Antibody Fv design against SdhE

The target was the FAD assembly factor SdhE from Parvibaculum sedimenti. Its site was a mostly helical surface mixing charged and hydrophobic side chains.

Target sequence: MAENPPTDHDIRLRRLKFRSWHRGIKEMDLILGHFADEMLDSLAPADLDDYERLIEIQDITLYNWISGHEKVPAEFETSVFNRIRSAQHLKTALWQQNG

Starting Fv: VH: QVQLQQSDAELVKPGASVKISCKASGYNFTFFLMHWAKQKPEQGLEWIGYINPDNGITKYNEKFKGKATLTADKSSSTAYMQLNSLTSEDSAVYFCKRSLLDHWGQGTTLTVSS VL: DIQMTQSPASLSVSVGETVTITCRASENIGRGLAWYQQKQGKSPQLLVYAVSYLADGVPSRFSGSGSGTQYSLKINSLQSEDFGSYYCQHYYSSVRTFGGGTRLEIK

Folding the sequences together gives this model.
């Protein structure tokens, strides 16, 4: 018997993880890629939808929202966005790049 | 600062159940997964599973299905692991660990003796 | 589930030597690979995440590398505080798996 093929969900997660790691800015690779590898499998459907929508935003804009240089629009201030912004490693990575 | 404080060591009889706690502080408890791991003396680490405290979603290592049950209490920022039908093979140190980077509890030693 | 095969199981070396520890995954895990150090009687501590990124405070003599299914941790110019146990772990899929561990001892 052939092995079970990946589900649509598995394909979606794999694509989201790939996109999370392949950004235009190194900092965004680390912020989004590490989050995706650790967290995406555990997200409820609505949270996963919110994440997918969030990573469509341009890297410079996302960086400014996460770092607090710009206020995040209400439609993107989701549970998943707040988790990303709260990660301890994100703050350290942002500071260390300037040193 | 992030801190994970585990409950004290337990000495229990075979066949009993035990519930180990992991109280989180210094961060939003519901924003990160809580993982659990087992380590027998002079042996390696085994991943038991995780719980997402926000939504209650759990994932278990197949080896621990039926042995371990993971729960979380948002109001007390505490994760729990219940171990059932204890045998001497369950004697180990158990760790909780927050997802994303390096935040481990101090470990809880469980001794199962007849 | 993704299996992690770590080698060697133990290694006896002298201060100043260079050590390489390897992990093989049973399938592609991309960048979802971490390395932990554990001293006797202590909780594990993160050394490396995302294959090659050092955790805060980890000396630059540690480095991680690899892709696909093959990964390595290298310790250049070993120091006395580096002895202990080392574990790889993948976090690419919902199930997480540790490697079997490597005990690093003074020769």
């Amino acid at each position: 018997m052939a092995e079970n093929p990946p589900t649509d969900h598995d394909i979606r997660l794999r694509r989201l993880k790939f996109r999370s790691w392949h950004r235009g800015i190194k900092e965004m690779d680390l912020i989004l890629g590490h989050f995706a590898d650790e967290m995406l499998d555990s997200l409820a459907p609505a949270d996963l939808d919110d994440y997918e929508r969030l990573i469509e935003i341009q890297d410079i804009t996302l960086y400014n929202w996460i770092s607090g240089h710009e206020k995040v629009p209400a439609e993107f201030e989701t549970s998943v966005f707040n988790r990303i912004r709260s990660a301890q490693h994100l703050k350290t990575a942002l500071w260390q790049q300037n040193g | 600062q992030v801190q994970l404080q585990q409950s004290d060591a337990e000495l229990v009889k075979p066949g009993a159940s035990v519930k180990i706690s992991c109280k989180a502080s210094g961060y939003n408890f519901t924003f990160f997964l809580m993982h659990w791991a087992k380590q027998k003396p002079e042996q390696g680490l085994e991943w038991i599973g995780y719980i997402n405290p926000d939504n209650g979603i759990t994932k278990y290592n197949e080896k621990f299905k039926g042995k371990a049950t993971l729960t979380a209490d948002k109001s007390s920022s505490t994760a729990y692991m219940q171990l059932n039908s204890l045998t001497s093979e369950d004697s180990a140190v158990y760790f909780c660990k927050r997802s994303l980077l390096d935040h481990w509890g101090q470990g809880t030693t469980l001794t199962v003796s007849s | 589930d993704i299996q992690m095969t770590q080698s060697p199981a133990s290694l006896s070396v002298s201060v100043g030597e260079t050590v390489t520890i390897t992990c093989r995954a049973s399938e592609n895990i991309g960048r979802g690979l971490a390395w932990y150090q554990q001293k006797q009687g202590k909780s594990p501590q993160l050394l490396v995440y995302a294959v090659s990124y050092l955790a805060d405070g980890v000396p630059s003599r540690f480095s991680g590398s690899g892709s696909g299914t093959q990964y390595s941790l290298k310790i250049n110019s070993l120091q006395s505080e580096d002895f202990g146990s080392y574990y790889c772990q993948h976090y690419y899929s919902s199930v997480r798996t540790f490697g079997g561990g490597t005990r690093l001892e003074i020769k």

Binder residues carry HC (heavy chain) or LC (light chain), and all others belong to the target. Numbering is sequential along each chain and follows no antibody scheme. All structures and outcomes were computed, and none was measured experimentally.

1. The first step paired HC Phe32Ile with HC Ser99Tyr. HC Phe32, in CDR-H1, had rested on Ser86 and Ala87, while HC Ser99, in CDR-H3, only grazed Glu38 and Met39. Against the target, this form was predicted to perform far worse than the starting design. The tyrosine reached Glu38, His89 and the His34 backbone, but the isoleucine merely brushed His89, and HC Leu100 came off Phe35 and Glu38. The lost packing probably outweighed the gains, though neither edit could be blamed alone.

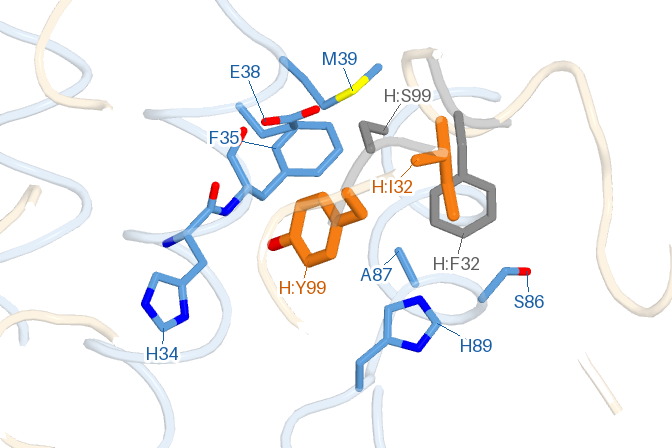
HC Phe32Ile and HC Ser99Tyr, with old side chains in gray, new ones in orange, and target residues including His34, Glu38, Ser86 and His89 in blue. Throughout, dashed lines are the polar contacts of just the one model drawn; the discussion ignores those that don't recur across predictions.

2. LC Ser94Ala changed a CDR-L3 serine that lay against Asp41 and hydrogen-bonded to it through its backbone. Computed against the starting design, the outcome was positive for binding, and the edit was kept. Alanine retained the packing without the hydrogen bond, and LC Arg96 gained salt bridges to Glu38 and Asp41. Removing the hydroxyl may have let that arginine settle between the two carboxylates.

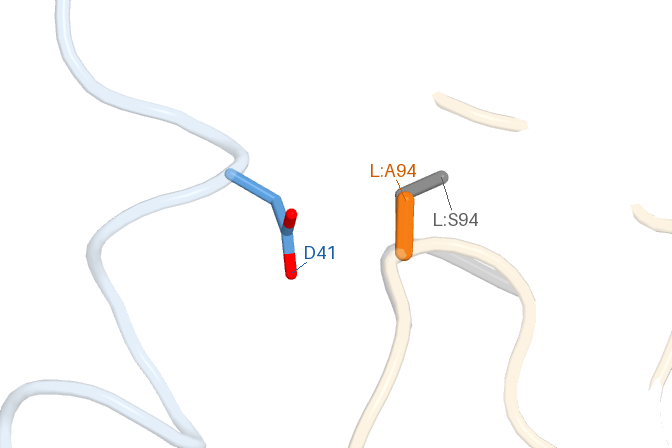
LC Ser94Ala beside target Asp41.

3. HC Leu100Phe enlarged the CDR-H3 residue seated on His34, Phe35, Glu38 and Met39. In summary, the prediction was a neutral change, so leucine stayed. The ring kept those partners and added Ala87, but LC Arg96 lost its bridge to Asp41, and LC packing on Trp21 and His89 was reduced. Gains and losses apparently cancelled.

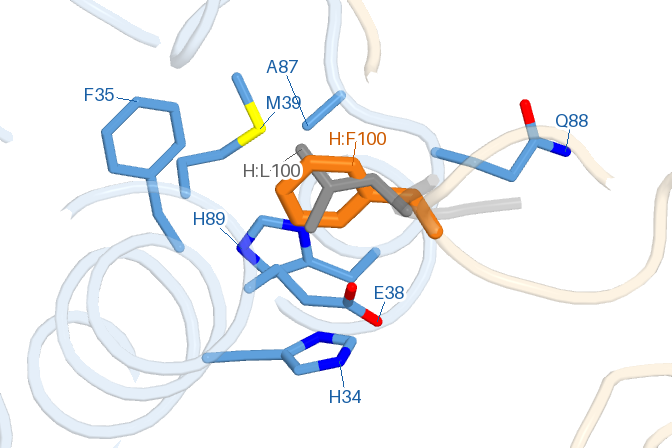
HC Leu100Phe among target His34, Phe35, Glu38, Met39 and Ala87.

4. HC His35Arg replaced a CDR-H1 histidine that scarcely reached Glu38. Relative to the best design so far, it was predicted to bind far worse and was dropped. Arginine formed a salt bridge with Glu38, but HC Leu100 left Met39, HC Leu101 left Gln88 and LC Tyr49 left His89. Accommodating the long side chain probably cost more than the charge pair returned.

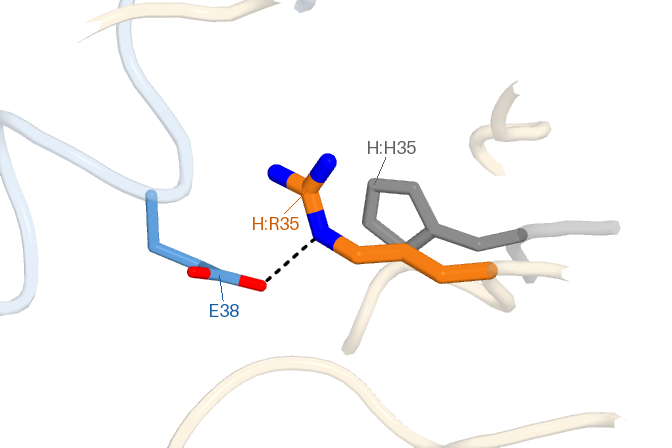
HC His35Arg beside target Glu38.

5. HC Leu33Ile and LC Gly32Ile altered the first CDR of each chain. The leucine had touched Met39 and Ser42, and the glycine had skimmed Asp37. Given these edits, the binder was expected to bind the target far worse, and neither was kept. HC Ile33 met Glu38 and Met39, and LC Ile32 met Trp21 and Asp37, while LC Arg31 lost Trp21 and packing on Gln88 and His89 fell away. Bulk in place of glycine may have displaced its neighbours, but the edits were not separated.

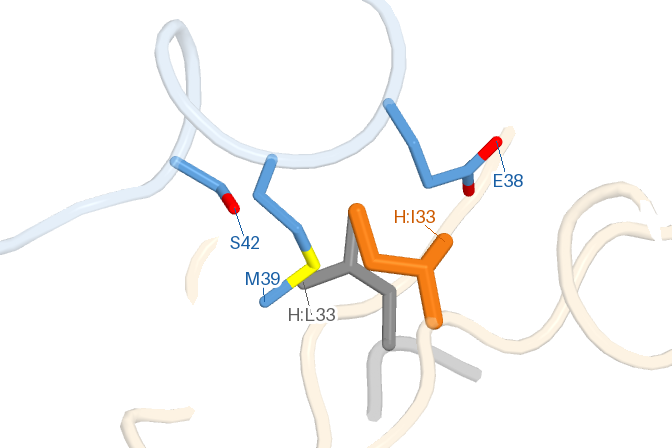
HC Leu33Ile with target Glu38, Met39 and Ser42.

6. HC Leu33Val revisited the leucine on Met39 and Ser42, together with LC Tyr92Arg in CDR-L3, where the tyrosine's backbone hydrogen-bonded to Lys17. Adding the pair was predicted to make binding tighter, and both were carried forward. Valine held only Met39. Arginine preserved the backbone bond and added a salt bridge to Asp37, although LC Arg96 lost its bridge to Glu38. The new charge pair was a plausible cause, but the smaller valine could also have contributed.

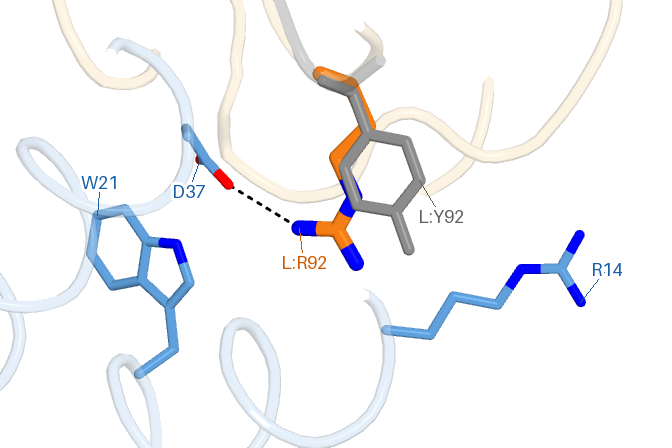
LC Tyr92Arg with target Arg14, Trp21 and Asp37.

7. HC Leu101Gly removed a CDR-H3 side chain that had leaned on His89. Against the target, the glycine form was predicted to perform better than the best design so far, and took its place. Glycine made only glancing contact with Gln88, so the contacts did not explain the gain. Less crowding or a freer loop backbone may have helped.

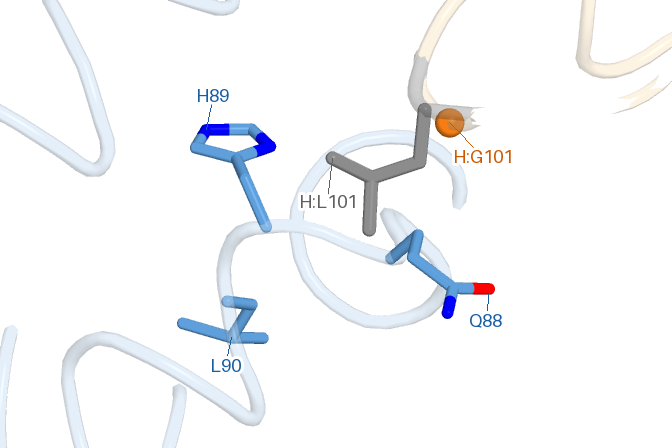
HC Leu101Gly near target Gln88, His89 and Leu90.

8. HC Tyr50Lys replaced a CDR-H2 tyrosine that sat on Ser42 and hydrogen-bonded to the Asp41 backbone. Computed against the best design so far, the outcome was strongly negative for binding, and tyrosine stayed. Lysine made a salt bridge to Asp41 and a hydrogen bond to Ser42, but HC Asn52 lost a hydrogen bond and packing at Ser42, and HC Ile57 lost contact there too. A flexible, charged side chain seemed a poor substitute for a ring in this cluster.

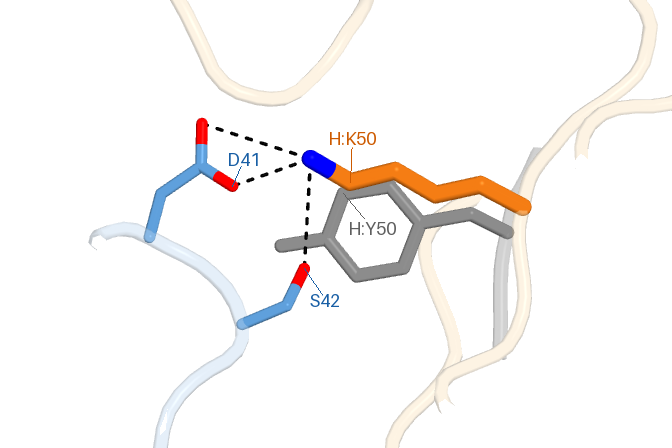
HC Tyr50Lys with target Asp41 and Ser42.

9. LC Arg92Lys exchanged the arginine that paired with Asp37 and bonded through its backbone to Lys17. The prediction amounted to a neutral change, and arginine was retained. Lysine reproduced both interactions, suggesting that either positive side chain could serve opposite Asp37.

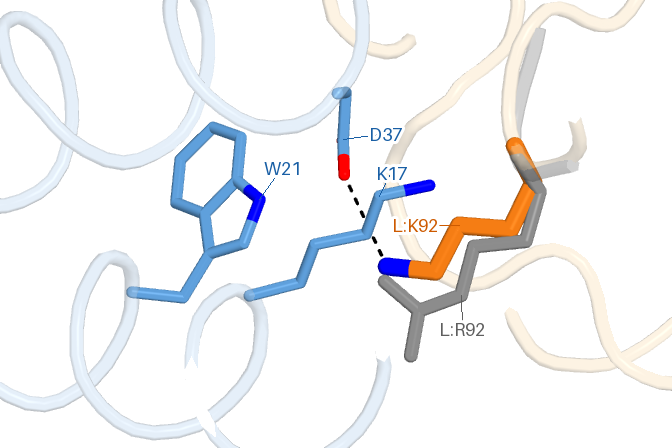
LC Arg92Lys with target Lys17, Trp21 and Asp37.

10. HC Phe31Tyr added a hydroxyl to the CDR-H1 ring lying on Asn82 and Arg83. Relative to the best design so far, it was predicted to bind about the same and was not adopted. Tyrosine covered the same residues, and its hydroxyl apparently found nothing useful to do.

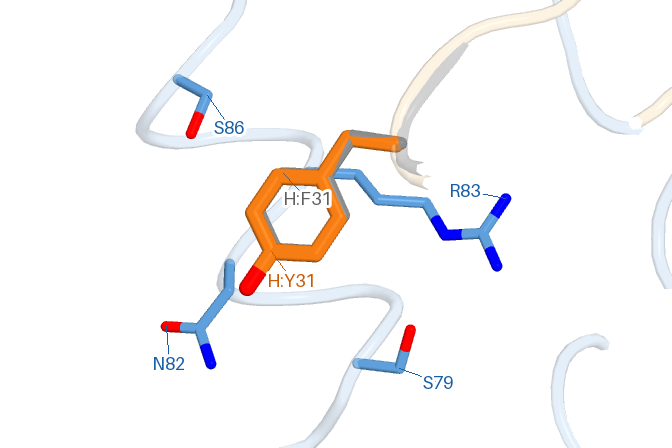
HC Phe31Tyr with target Ser79, Asn82, Arg83 and Ser86.

11. LC Tyr49Asn shortened a framework residue in contact with His34 and His89. With this edit, the binder was expected to bind the target far worse, so it was discarded. Asparagine touched and hydrogen-bonded to His34 but no longer reached His89. LC Tyr91 also lost its hold on His34 and Glu38, which suggested that the framework ring both covered the target and supported that neighbouring contact.

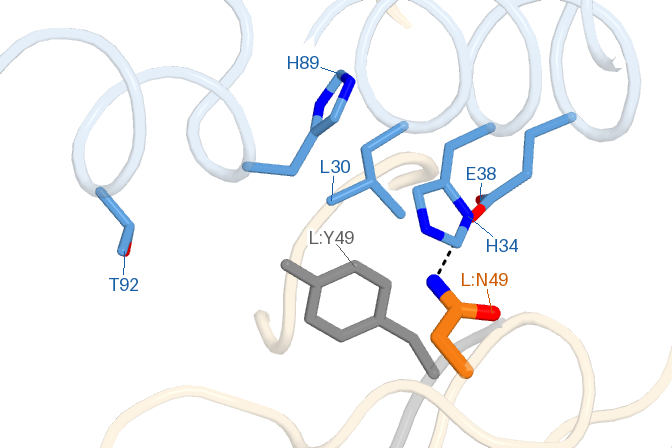
LC Tyr49Asn with target Leu30, His34, Glu38, His89 and Thr92.

12. LC Tyr91Trp changed the CDR-L3 tyrosine that hydrogen-bonded to His34 and lay across His34, Asp37 and Glu38. Adding it was predicted to make binding weaker, and it was left out. Tryptophan kept only the packing on His34. HC Ser99 and HC Leu100 picked up contacts, but these probably could not offset the missing hydroxyl and the larger ring's poorer fit.

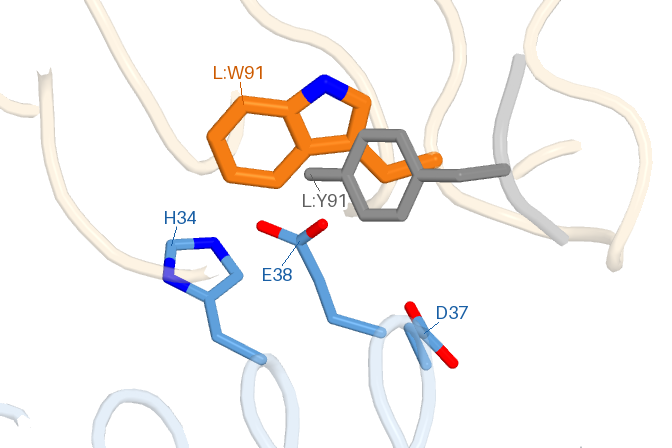
LC Tyr91Trp with target His34, Asp37 and Glu38.

13. LC Tyr53His in CDR-L2 came with LC Ser93Arg in CDR-L3. The tyrosine had rested on Leu30, and the serine had lightly touched Lys17 and Asp41. Against the target, this form was predicted to perform far worse than the best design so far and was dropped. Histidine still met Leu30, but the arginine lay near the positive Arg14 and Lys17. The binder shifted, and HC Leu100 lost Phe35, Met39 and its backbone bond to Glu38. Charge repulsion was a likely contributor, though it was not tested alone.

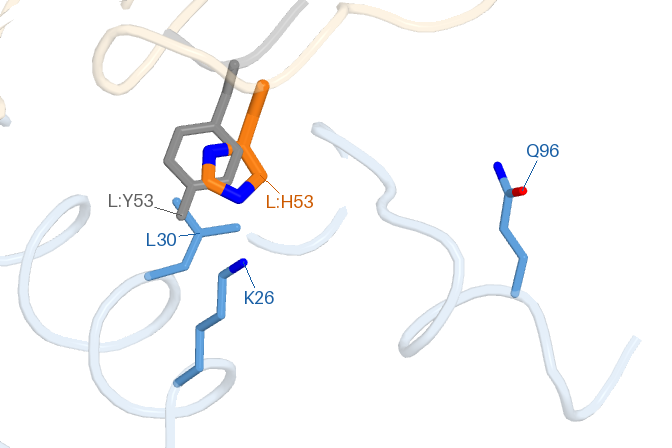
LC Tyr53His with target Lys26, Leu30 and Gln96.

14. HC Arg98Tyr was combined with LC Tyr53Ile. The CDR-H3 arginine had only just reached Gln88, and the LC tyrosine had covered Leu30. Computed against the best design so far, the outcome was strongly negative for binding, and neither edit was kept. The variant could not be placed reliably on the target, so there were no contacts to explain the result or single out an edit.

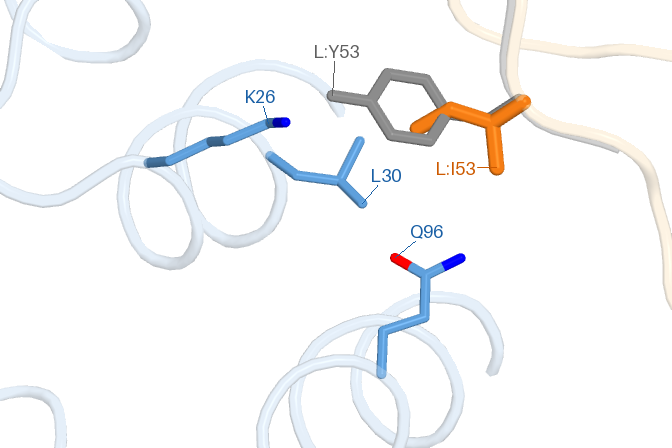
LC Tyr53Ile, laid onto the earlier design's pose, with target Lys26, Leu30 and Gln96.

15. HC Phe31Tyr returned alongside HC His103Gln. The phenylalanine had lain on Asn82 and Arg83, and the CDR-H3 histidine had grazed Gln88. In summary, the pair was predicted to be a neutral change and was not carried forward. Tyrosine kept the same packing, glutamine hydrogen-bonded to Gln88, and LC Tyr49 bonded to Thr92, while LC Arg96 lost its bond to the Asp37 backbone. This exchange of polar contacts seemed to bring little net benefit.

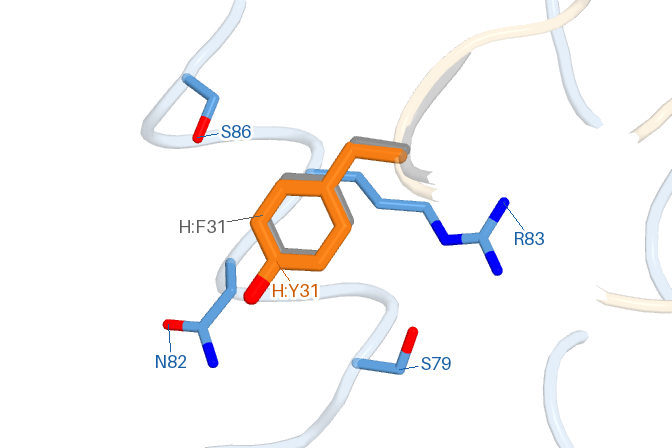
HC Phe31Tyr beside target Ser79, Asn82, Arg83 and Ser86.

16. HC Tyr50Trp enlarged the ring that sat on Ser42 and bonded to the Asp41 backbone. Relative to the best design so far, it was predicted to bind about the same, and tyrosine remained. Tryptophan lay against Asp41 and Ser42 without the hydrogen bond. HC Ile57 lost Ser42 and LC Arg96 lost the Asp37 backbone, but HC Asn52 held on, unlike with lysine. An aromatic ring therefore seemed to matter more here than the hydroxyl.

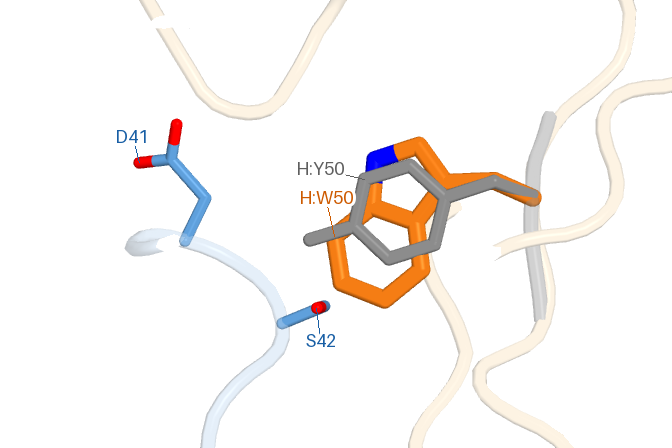
HC Tyr50Trp with target Asp41 and Ser42.

The best design overall came from step 7 and carried HC Leu33Val, HC Leu101Gly, LC Tyr92Arg and LC Ser94Ala. It was predicted to bind far better than the start, and its interface was modelled with confidence.

Final Fv: VH: QVQLQQSDAELVKPGASVKISCKASGYNFTFFVMHWAKQKPEQGLEWIGYINPDNGITKYNEKFKGKATLTADKSSSTAYMQLNSLTSEDSAVYFCKRSLGDHWGQGTTLTVSS VL: DIQMTQSPASLSVSVGETVTITCRASENIGRGLAWYQQKQGKSPQLLVYAVSYLADGVPSRFSGSGSGTQYSLKINSLQSEDFGSYYCQHYRSAVRTFGGGTRLEIK

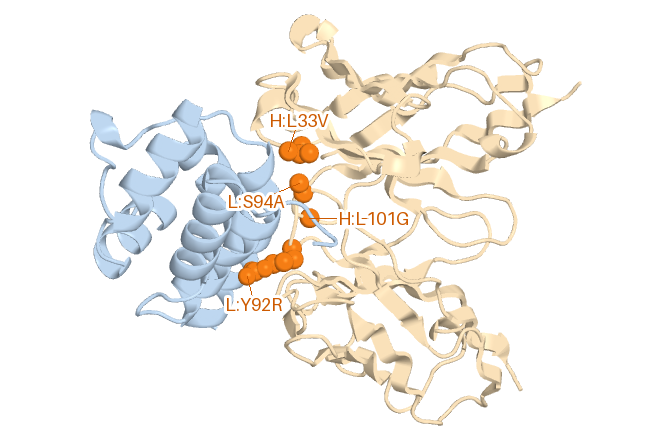
The whole final complex, with the target in pale blue, the binder in pale orange and the side chains that differ from the start as orange spheres.

Taken together, the predictions favored a binder that gripped the target from His34 to Ser42. A hydrophobic HC residue 100, leucine or phenylalanine, covered Phe35 and Met39, with HC Val33 also on Met39. LC Tyr49 and LC Tyr91 held His34, and an aromatic HC residue 50 joined HC Asn52 at Ser42. Positive charge suited the acidic residues, with arginine or lysine at LC 92 facing Asp37 and LC Arg96 facing Asp41. Either phenylalanine or tyrosine at HC 31 served on Asn82 and Arg83, and small residues were favored at LC 94 (alanine) and HC 101 (glycine).

The predictions disfavored new salt bridges gained at the cost of existing packing, as at HC 35 and HC 50, along with asparagine at LC 49 and tryptophan at LC 91. Less certainly, because the edits came in pairs, they argued against bulk at HC 99 or LC 32, removing the ring at HC 32 or the arginine at HC 98, replacing LC Tyr53, and placing positive charge at LC 93 beside the target's Arg14 and Lys17.